Residue replacements in a minibinder against a peptidase M24 domain-containing protein

The target was a peptidase M24 domain-containing protein from the TACK group.

Target sequence: MVIDIGAKHQHYRADLTRTVTAGKPSSRQVKIHKIVREAQNRAFQKVKAGVKACDVDAVARRLIEEEGYGEYFVHGLGHGVGLDIHEPPALNPEAKDRLTVGNVVTVEPGIYIINFGGIRIEDTVLVGEDGAERLTEASYVLEVK

Starting binder sequence: GALGAGSNYALITLSLSADLPGLSPEELAAERARVERVAERRVERAKRMLRRRGLLRPEYVRYIREMARDMVDSMFR

Here is the predicted structure of the unmutated complex.
Amino acid sequence: MVIDIGAKHQHYRADLTRTVTAGKPSSRQVKIHKIVREAQNRAFQKVKAGVKACDVDAVARRLIEEEGYGEYFVHGLGHGVGLDIHEPPALNPEAKDRLTVGNVVTVEPGIYIINFGGIRIEDTVLVGEDGAERLTEASYVLEVK
Amino acid sequence: GALGAGSNYALITLSLSADLPGLSPEELAAERARVERVAERRVERAKRMLRRRGLLRPEYVRYIREMARDMVDSMFR
Repeated sequence: MVIDIGAKHQHYRADLTRTVTAGKPSSRQVKIHKIVREAQNRAFQKVKAGVKACDVDAVARRLIEEEGYGEYFVHGLGHGVGLDIHEPPALNPEAKDRLTVGNVVTVEPGIYIINFGGIRIEDTVLVGEDGAERLTEASYVLEVK
Repeated sequence: GALGAGSNYALITLSLSADLPGLSPEELAAERARVERVAERRVERAKRMLRRRGLLRPEYVRYIREMARDMVDSMFR
């Protein structure tokens, strides 16, 4: 049996964000958190080599816009965090470059509303040939009990 | 809307970063220790905010501390 022991990719900065409530969240917080979580997951599912960075951003951004919160997603979806001097492309609406195997990027949609607060969920992911691997893991549960 | 309901919660964001050179066990151990210290500072900041809002509960602190530990473990697995 041949075990494919590919090179360990331990040459990246890992960024990880979770947003929770201490106490029972409002229905608005539950709804917005659900939107951010789904946007994050759909964008993750889009990540693979050969995909344009802007197309990954668009997956998350379109969902947030369809839900009526587009004006509150005020930053790009993510950025490169590799230690290589040639950083992978940022994940934003203008990023035309394509992802390549071994890129390490953040996927971090957020919705920020004045006098409500902000919700952001962030994972760091490794770009592969047929998809991506999350390099960070933590519960996505909103309410601390 | 419901003003009373809004006053019964706090929204907490935990964000951690680790530089993972991936080269030596000693370097990884040092970076983990640094990130653990940052994580503890984040937990303490959350506790202070909860206290100021009258929302400090032992179960909230335990959950937040455990989440921070899980986040660190995830970054260094």

All structures and binding effects described here were inferred by computation, and none was observed experimentally.

In step 1, the binder's Asn8→Tyr, Leu11→Arg and Tyr60→Arg variant was predicted to bind far less avidly than the starting design, which remained the incumbent (the best design so far). Strand residue Leu11 had rested on target Ile119, whereas Arg11 lay against target Thr17 and Arg120, where like charges may have repelled. The binder shifted, and loop residue Tyr8 took up a backbone hydrogen bond with target Ala22. Helical Arg60 added hydrogen bonds to the target's C-terminal backbone, to no net benefit.

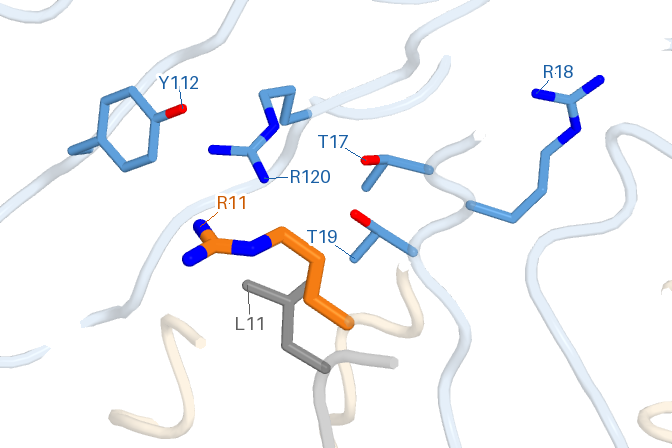
Leu11→Arg near target Thr17 and Arg120, with the old binder overlaid on the new pose; in close-ups the old side chain is gray, the new one orange and the target blue. Dashes in these pictures mark polar contacts in a single prediction; a bond that most other predictions lack is treated as absent in the text.

After Leu14→Asn in step 2, the binder showed a large predicted loss in affinity relative to the incumbent. The backbone of this strand position had been hydrogen-bonded to target Arg18 but now paired with target Leu16, a slip of two residues. A nonpolar side chain here may have helped hold the strands in register.

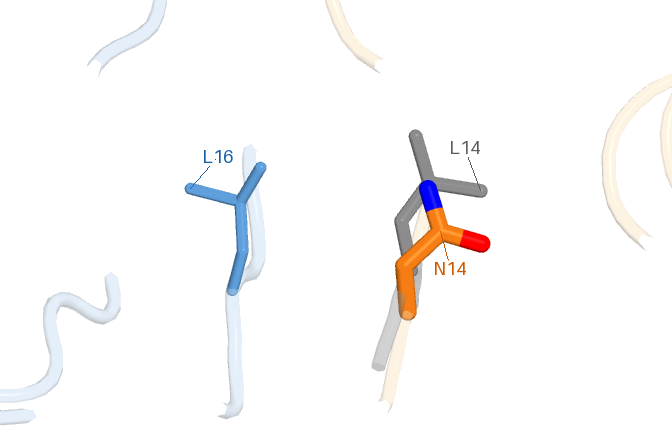
Leu14→Asn near target Leu16, with the old binder overlaid on the new pose.

Step 3 combined Tyr9→Val, Ile12→Met and Leu16→His, giving what was probably a much weaker binder than the incumbent. The strand slipped again: position 12 exchanged its backbone partner, target Val20, for Arg18, and position 16 exchanged target Leu16 for Ala14. In the preceding loop, position 9 moved from target Gly23 to Gln29. Polar histidine may have fitted poorly, but its effect was not isolated.

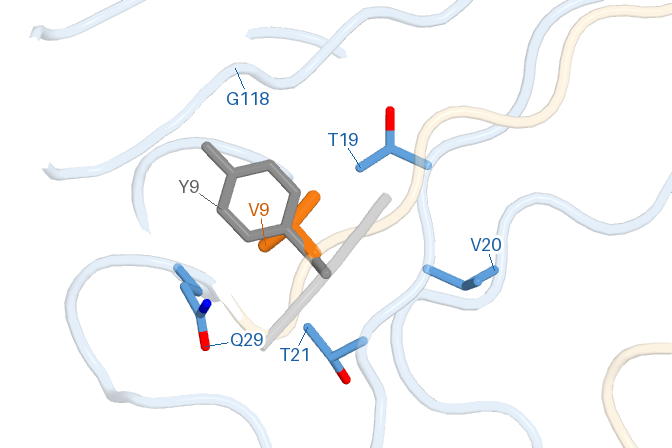
Tyr9→Val near target Thr21 and Gln29, with the old binder overlaid on the new pose.

In step 4, the computed effect of Leu14→Ile, Ala18→Glu and Arg77→Leu was a large reduction in binding. Strand residues Ile14 and Glu18 paired with target Leu16 and Tyr12 instead of Arg18 and Ala14, the same slip as before. At the binder's C-terminus, uncharged leucine could not keep the salt bridge from Arg77 to target Glu137.

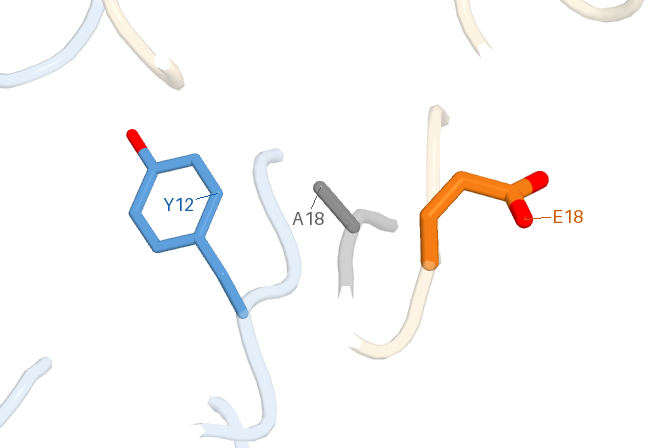
Ala18→Glu near target Tyr12, with the old binder overlaid on the new pose.

Following Leu14→Ala and Leu16→Ile in step 5, the complex was predicted to be far less stable. These strand positions had paired with target Arg18 and Leu16, but the variant could not be placed reliably, so its contacts were unknown. Alanine's lack of nonpolar bulk was one possible cause.

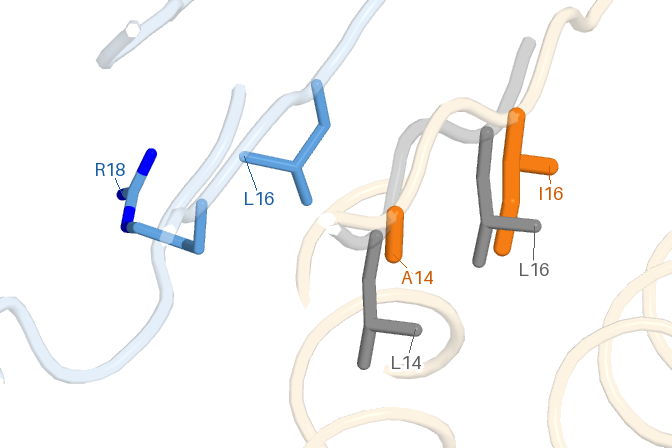
Leu14→Ala and Leu16→Ile near target Leu16 and Arg18, with the variant overlaid on the earlier pose.

The Leu16→Ile, Ala18→Ser and Arg77→Ala variant of step 6 was expected to bind far less avidly than the incumbent. Both strand positions lost their backbone hydrogen bonds, to target Leu16 and Ala14 respectively, and only grazed the surface. The terminal salt bridge to target Glu137 also disappeared, leaving the blame unassigned.

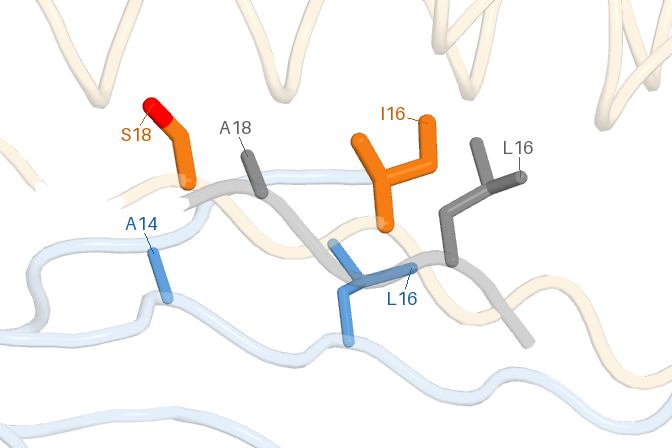
Leu16→Ile and Ala18→Ser beside target Ala14 and Leu16.

Step 7, Leu20→Phe with Met71→Glu, brought a large predicted loss in affinity. In the loop after the strand, Phe20 still lay against target Tyr12 but lacked leucine's backbone hydrogen bond to it. Met71, in the second helix, had covered target Leu16, whereas Glu71 met target Ala14. Placing a carboxylate against this nonpolar patch was plausibly costly.

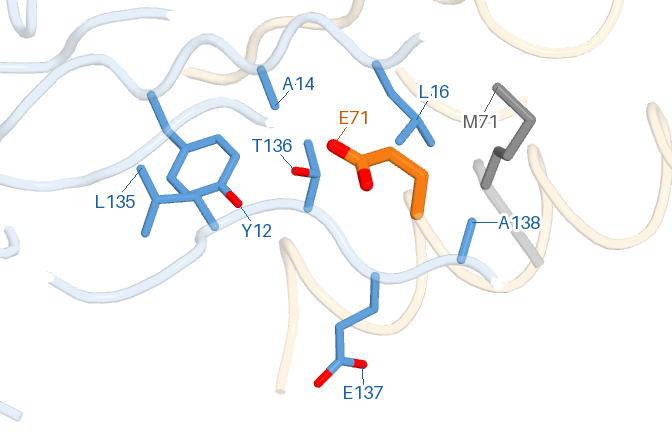
Met71→Glu near target Ala14, Leu16 and Glu137.

In step 8, the Ser7→Ala, Ala10→Gly and Asp19→Asn variant was probably the stronger binder, and it became the incumbent. Loop position 7 had no lasting target contact in either form, and Gly10 kept the backbone hydrogen bond to target Ala22. At the end of the strand, Asn19 settled against target Arg13, which aspartate had only brushed, and binder Tyr60 gained contact with target Lys145. These modest changes did not reveal which replacement mattered.

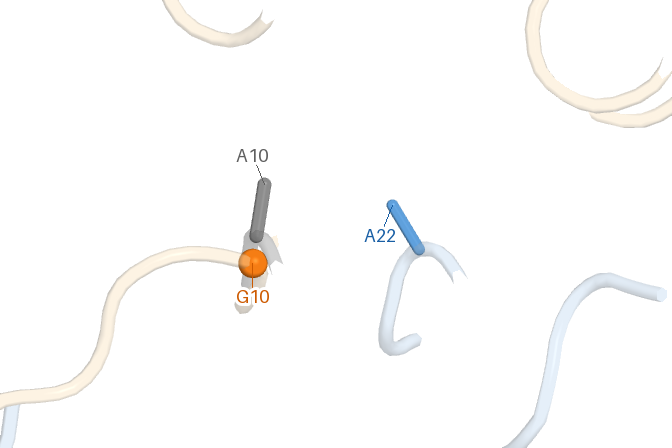
Ala10→Gly beside target Ala22.

The modelled effect of Leu11→Tyr and Ala18→Ser in step 9 was a large reduction in binding against the new incumbent. Leu11 had occupied a site formed by target Thr19 and Gly117 to Ile119. Tyrosine extended to target Thr21 and Phe116 and hydrogen-bonded to the backbone of target Gln29. Ser18 stayed paired with target Ala14, but binder Leu20 no longer rested on target Tyr12. The ring may have been too bulky, or serine too polar.

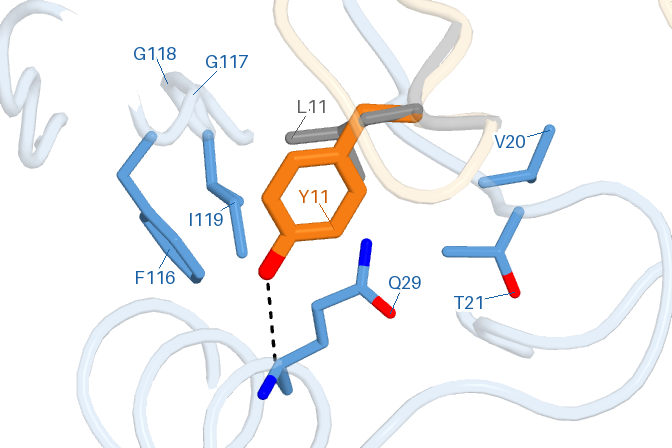
Leu11→Tyr near target Gln29, Phe116 and Ile119.

Following Pro21→Tyr in step 10, the complex was predicted to be more stable, and the replacement was carried forward. In this loop, proline had touched target Gln10, His11, Tyr12 and Leu83, and tyrosine kept all but Gln10. No new partner explained the gain, although a broad aromatic ring may have covered the surface better.

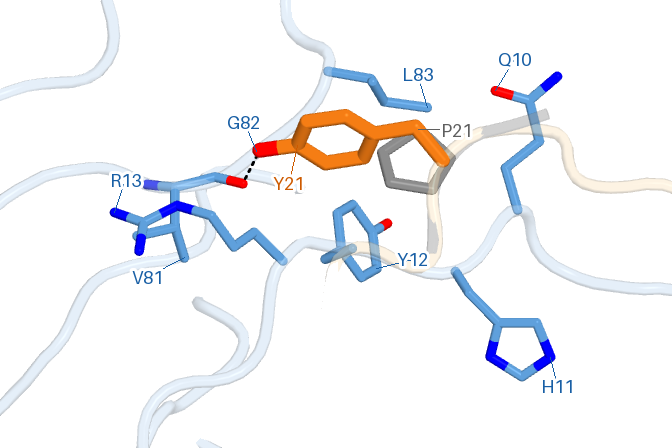
Pro21→Tyr near target His11, Tyr12 and Leu83.

The Asp70→Glu variant of step 11 was likely to bind about as well as the incumbent and was not retained. Aspartate in the second helix had scarcely reached target Glu137. The longer glutamate met target Ala138 and hydrogen-bonded to the backbone of target Ser139, perhaps gaining no more than it gave up in hydration.

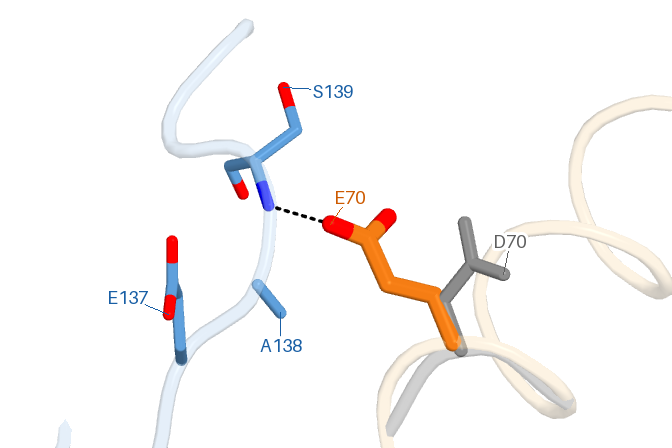
Asp70→Glu near target Glu137, Ala138 and Ser139.

After Glu59→Lys and Met67→Leu in step 12, the binder showed a predicted gain in affinity and became the incumbent. Both positions lay in the second helix. Lys59 rested against target Lys145, which glutamate had hardly touched, while Leu67 made only light contact around target Val20, where methionine had packed. A like-charged pairing and looser packing did not account for the improvement.

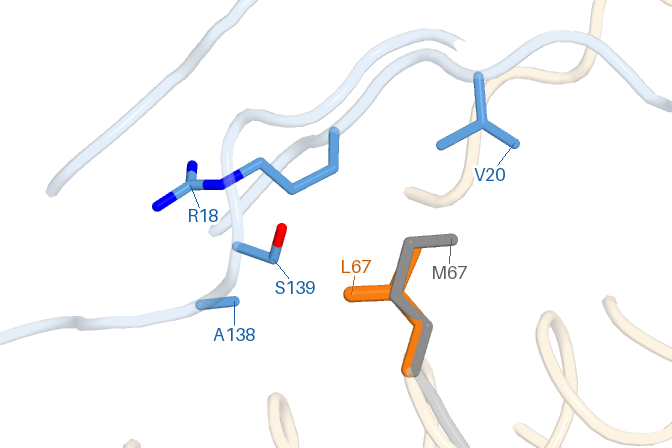
Met67→Leu near target Arg18, Val20 and Ala138.

Step 13 introduced Leu11→Lys, Tyr21→Phe and Lys59→Ala, and the variant was probably a far weaker binder than the incumbent. Like arginine earlier, Lys11 left the site at target Ile119 and lay by target Thr17 and the positive Arg120, suggesting that a cation was poorly accommodated. The binder shifted, and its Ile12 and Thr13 lost their hydrogen bonds to target Val20 and Thr19. Position 21 moved from target His11 to Gln10, while Ala59 touched target Val144 and Lys145.

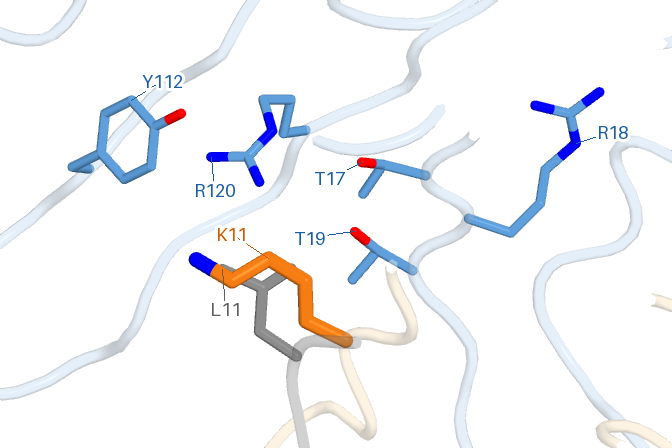
Leu11→Lys near target Thr17 and Arg120, with the old binder overlaid on the new pose.

In step 14, the computed effect of Ser17→Leu was a large reduction in binding. Serine in the strand had hydrogen-bonded to target Asp15, which a leucine side chain cannot do. The binder adopted another pose, with Leu17 only skimming target Tyr12. The small hydroxyl side chain therefore appeared to help anchor the strand.

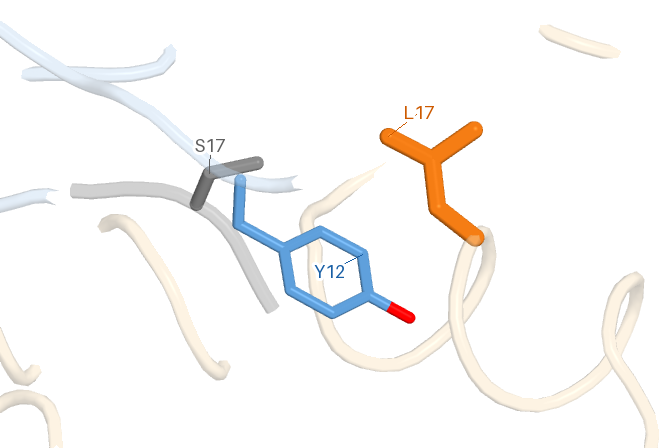
Ser17→Leu near target Tyr12, with the old binder overlaid on the new pose.

Following Leu11→Met, Leu16→Ile and Tyr21→Thr in step 15, the complex was predicted to be about equally stable, and the incumbent stood. Flexible, nonpolar Met11 kept leucine's partners and extended to target Gln29 and Phe116, among others. Thr21 stayed on target His11 and hydrogen-bonded to the backbone of target Tyr12. Ile16 remained paired with target Leu16, suggesting that its companion replacements had driven the losses in steps 5 and 6.

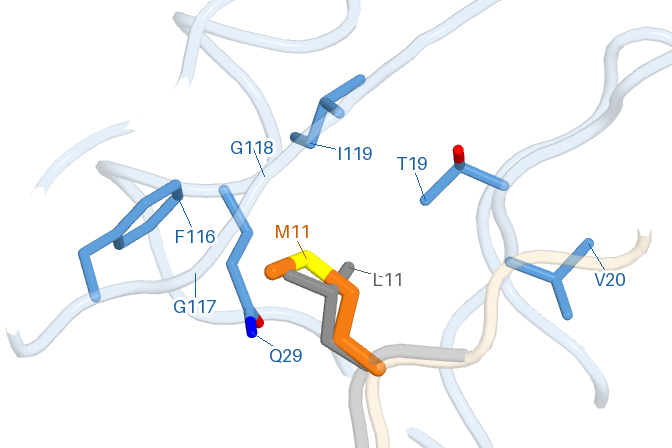
Leu11→Met near target Thr19, Phe116 and Ile119.

The Asn19→Asp and Leu20→Phe variant of step 16 was expected to bind about as avidly as the incumbent and was not adopted. Asp19 lay closer against target Arg13 than asparagine had. Phe20 kept both the backbone hydrogen bond and the packing with target Tyr12 and also reached target Ala14. This tolerance pointed to Met71→Glu as the likelier liability in step 7.

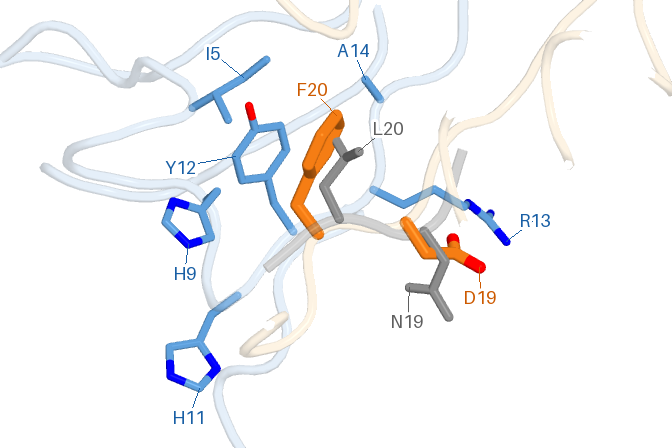
Leu20→Phe and Asn19→Asp near target Tyr12, Arg13 and Ala14.

After Tyr21→Pro in step 17, the binder showed a predicted loss in affinity. Tyrosine had lain mainly on target His11, whereas proline also touched target Gln10, Tyr12 and Leu83. The reversal agreed with step 10, and wider contact again failed to track the outcome. Proline's constrained backbone may have suited this loop less well.

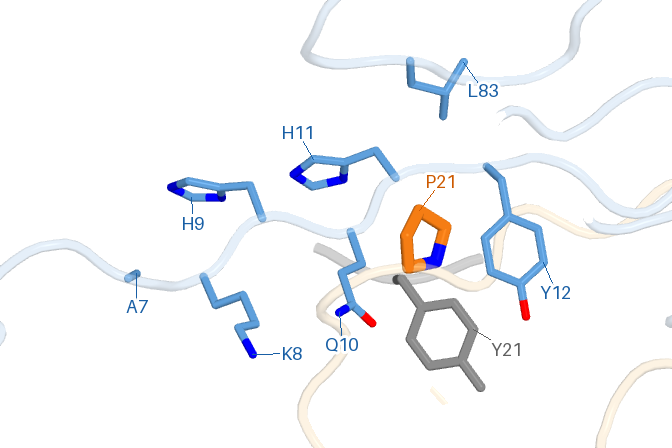
Tyr21→Pro near target Gln10, His11, Tyr12 and Leu83.

In step 18, the Leu14→Arg variant was probably a much weaker binder than the incumbent. Leucine had paired through its backbone with target Arg18, but no dependable pose emerged for arginine. Charge repulsion was conceivable, although the loss with neutral asparagine suggested a broader need for leucine's nonpolar shape.

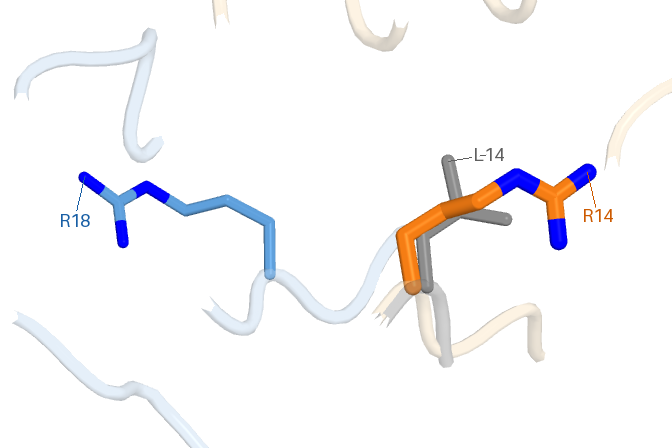
Leu14→Arg beside target Arg18.

The modelled effect of Leu11→His and Tyr21→Val in step 19 was a reduction in binding. His11 stayed in leucine's site and added hydrogen bonds to target Gln29 and the backbone of target Gly118, while Val21 left target His11 for Tyr12 and Leu83. Either partial burial of a polar ring or loss of the tyrosine could have been responsible.

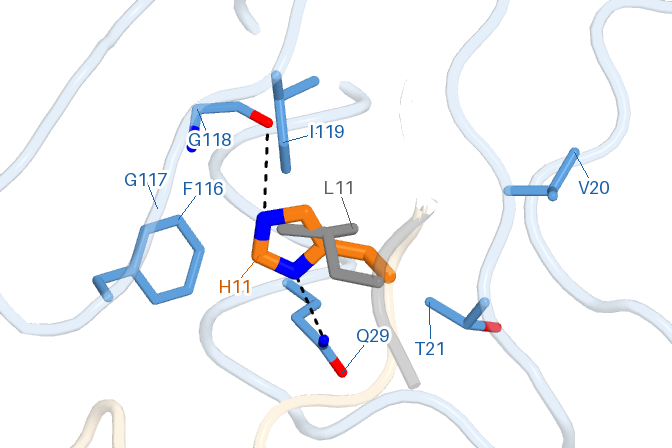
Leu11→His near target Gln29, Gly118 and Ile119.

The best design overall was that of step 12, carrying Ser7→Ala, Ala10→Gly, Asp19→Asn, Pro21→Tyr, Glu59→Lys and Met67→Leu. It was predicted to bind far better than the starting design, with a confidently modelled interface.

Final binder sequence: GALGAGANYGLITLSLSANLYGLSPEELAAERARVERVAERRVERAKRMLRRRGLLRPKYVRYIRELARDMVDSMFR

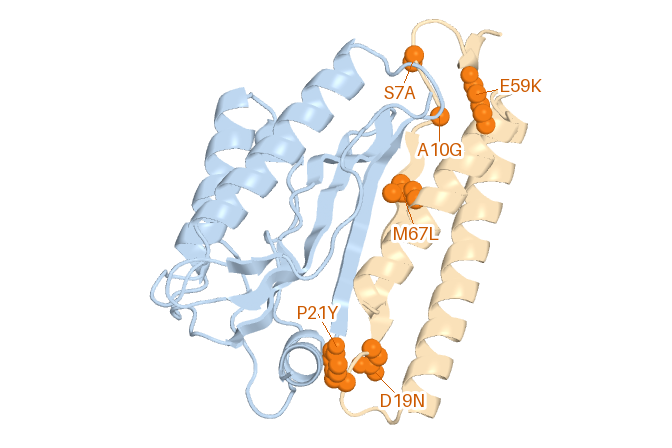
The final complex, with the target pale blue, the binder pale orange and side chains that differ from the start as orange spheres.

The predictions favored a binder strand held in register, with the backbones of Gly10, Ile12, Leu14, Leu16, Ala18 and Leu20 paired to target Ala22, Val20, Arg18, Leu16, Ala14 and Tyr12. They favored leucine at position 14, an aliphatic residue at 16, and leucine or methionine at 11, against target Ile119. Small hydroxyl side chains at 13, 15 and 17 suited target Thr19, Thr17 and Asp15, with direct evidence only for Ser17. Beyond the strand, position 20 accepted leucine or phenylalanine, and tyrosine was preferred to proline at 21. The favored designs also kept Met71 on target Leu16, Tyr60 and Tyr63 on target Val144, and Arg77 paired with target Glu137, though none was tested alone. The predictions argued against polar or charged residues at 14 and leucine at 17 and, less directly, against cations or rings at 11, serine or glutamate at 18, and an acid at 71.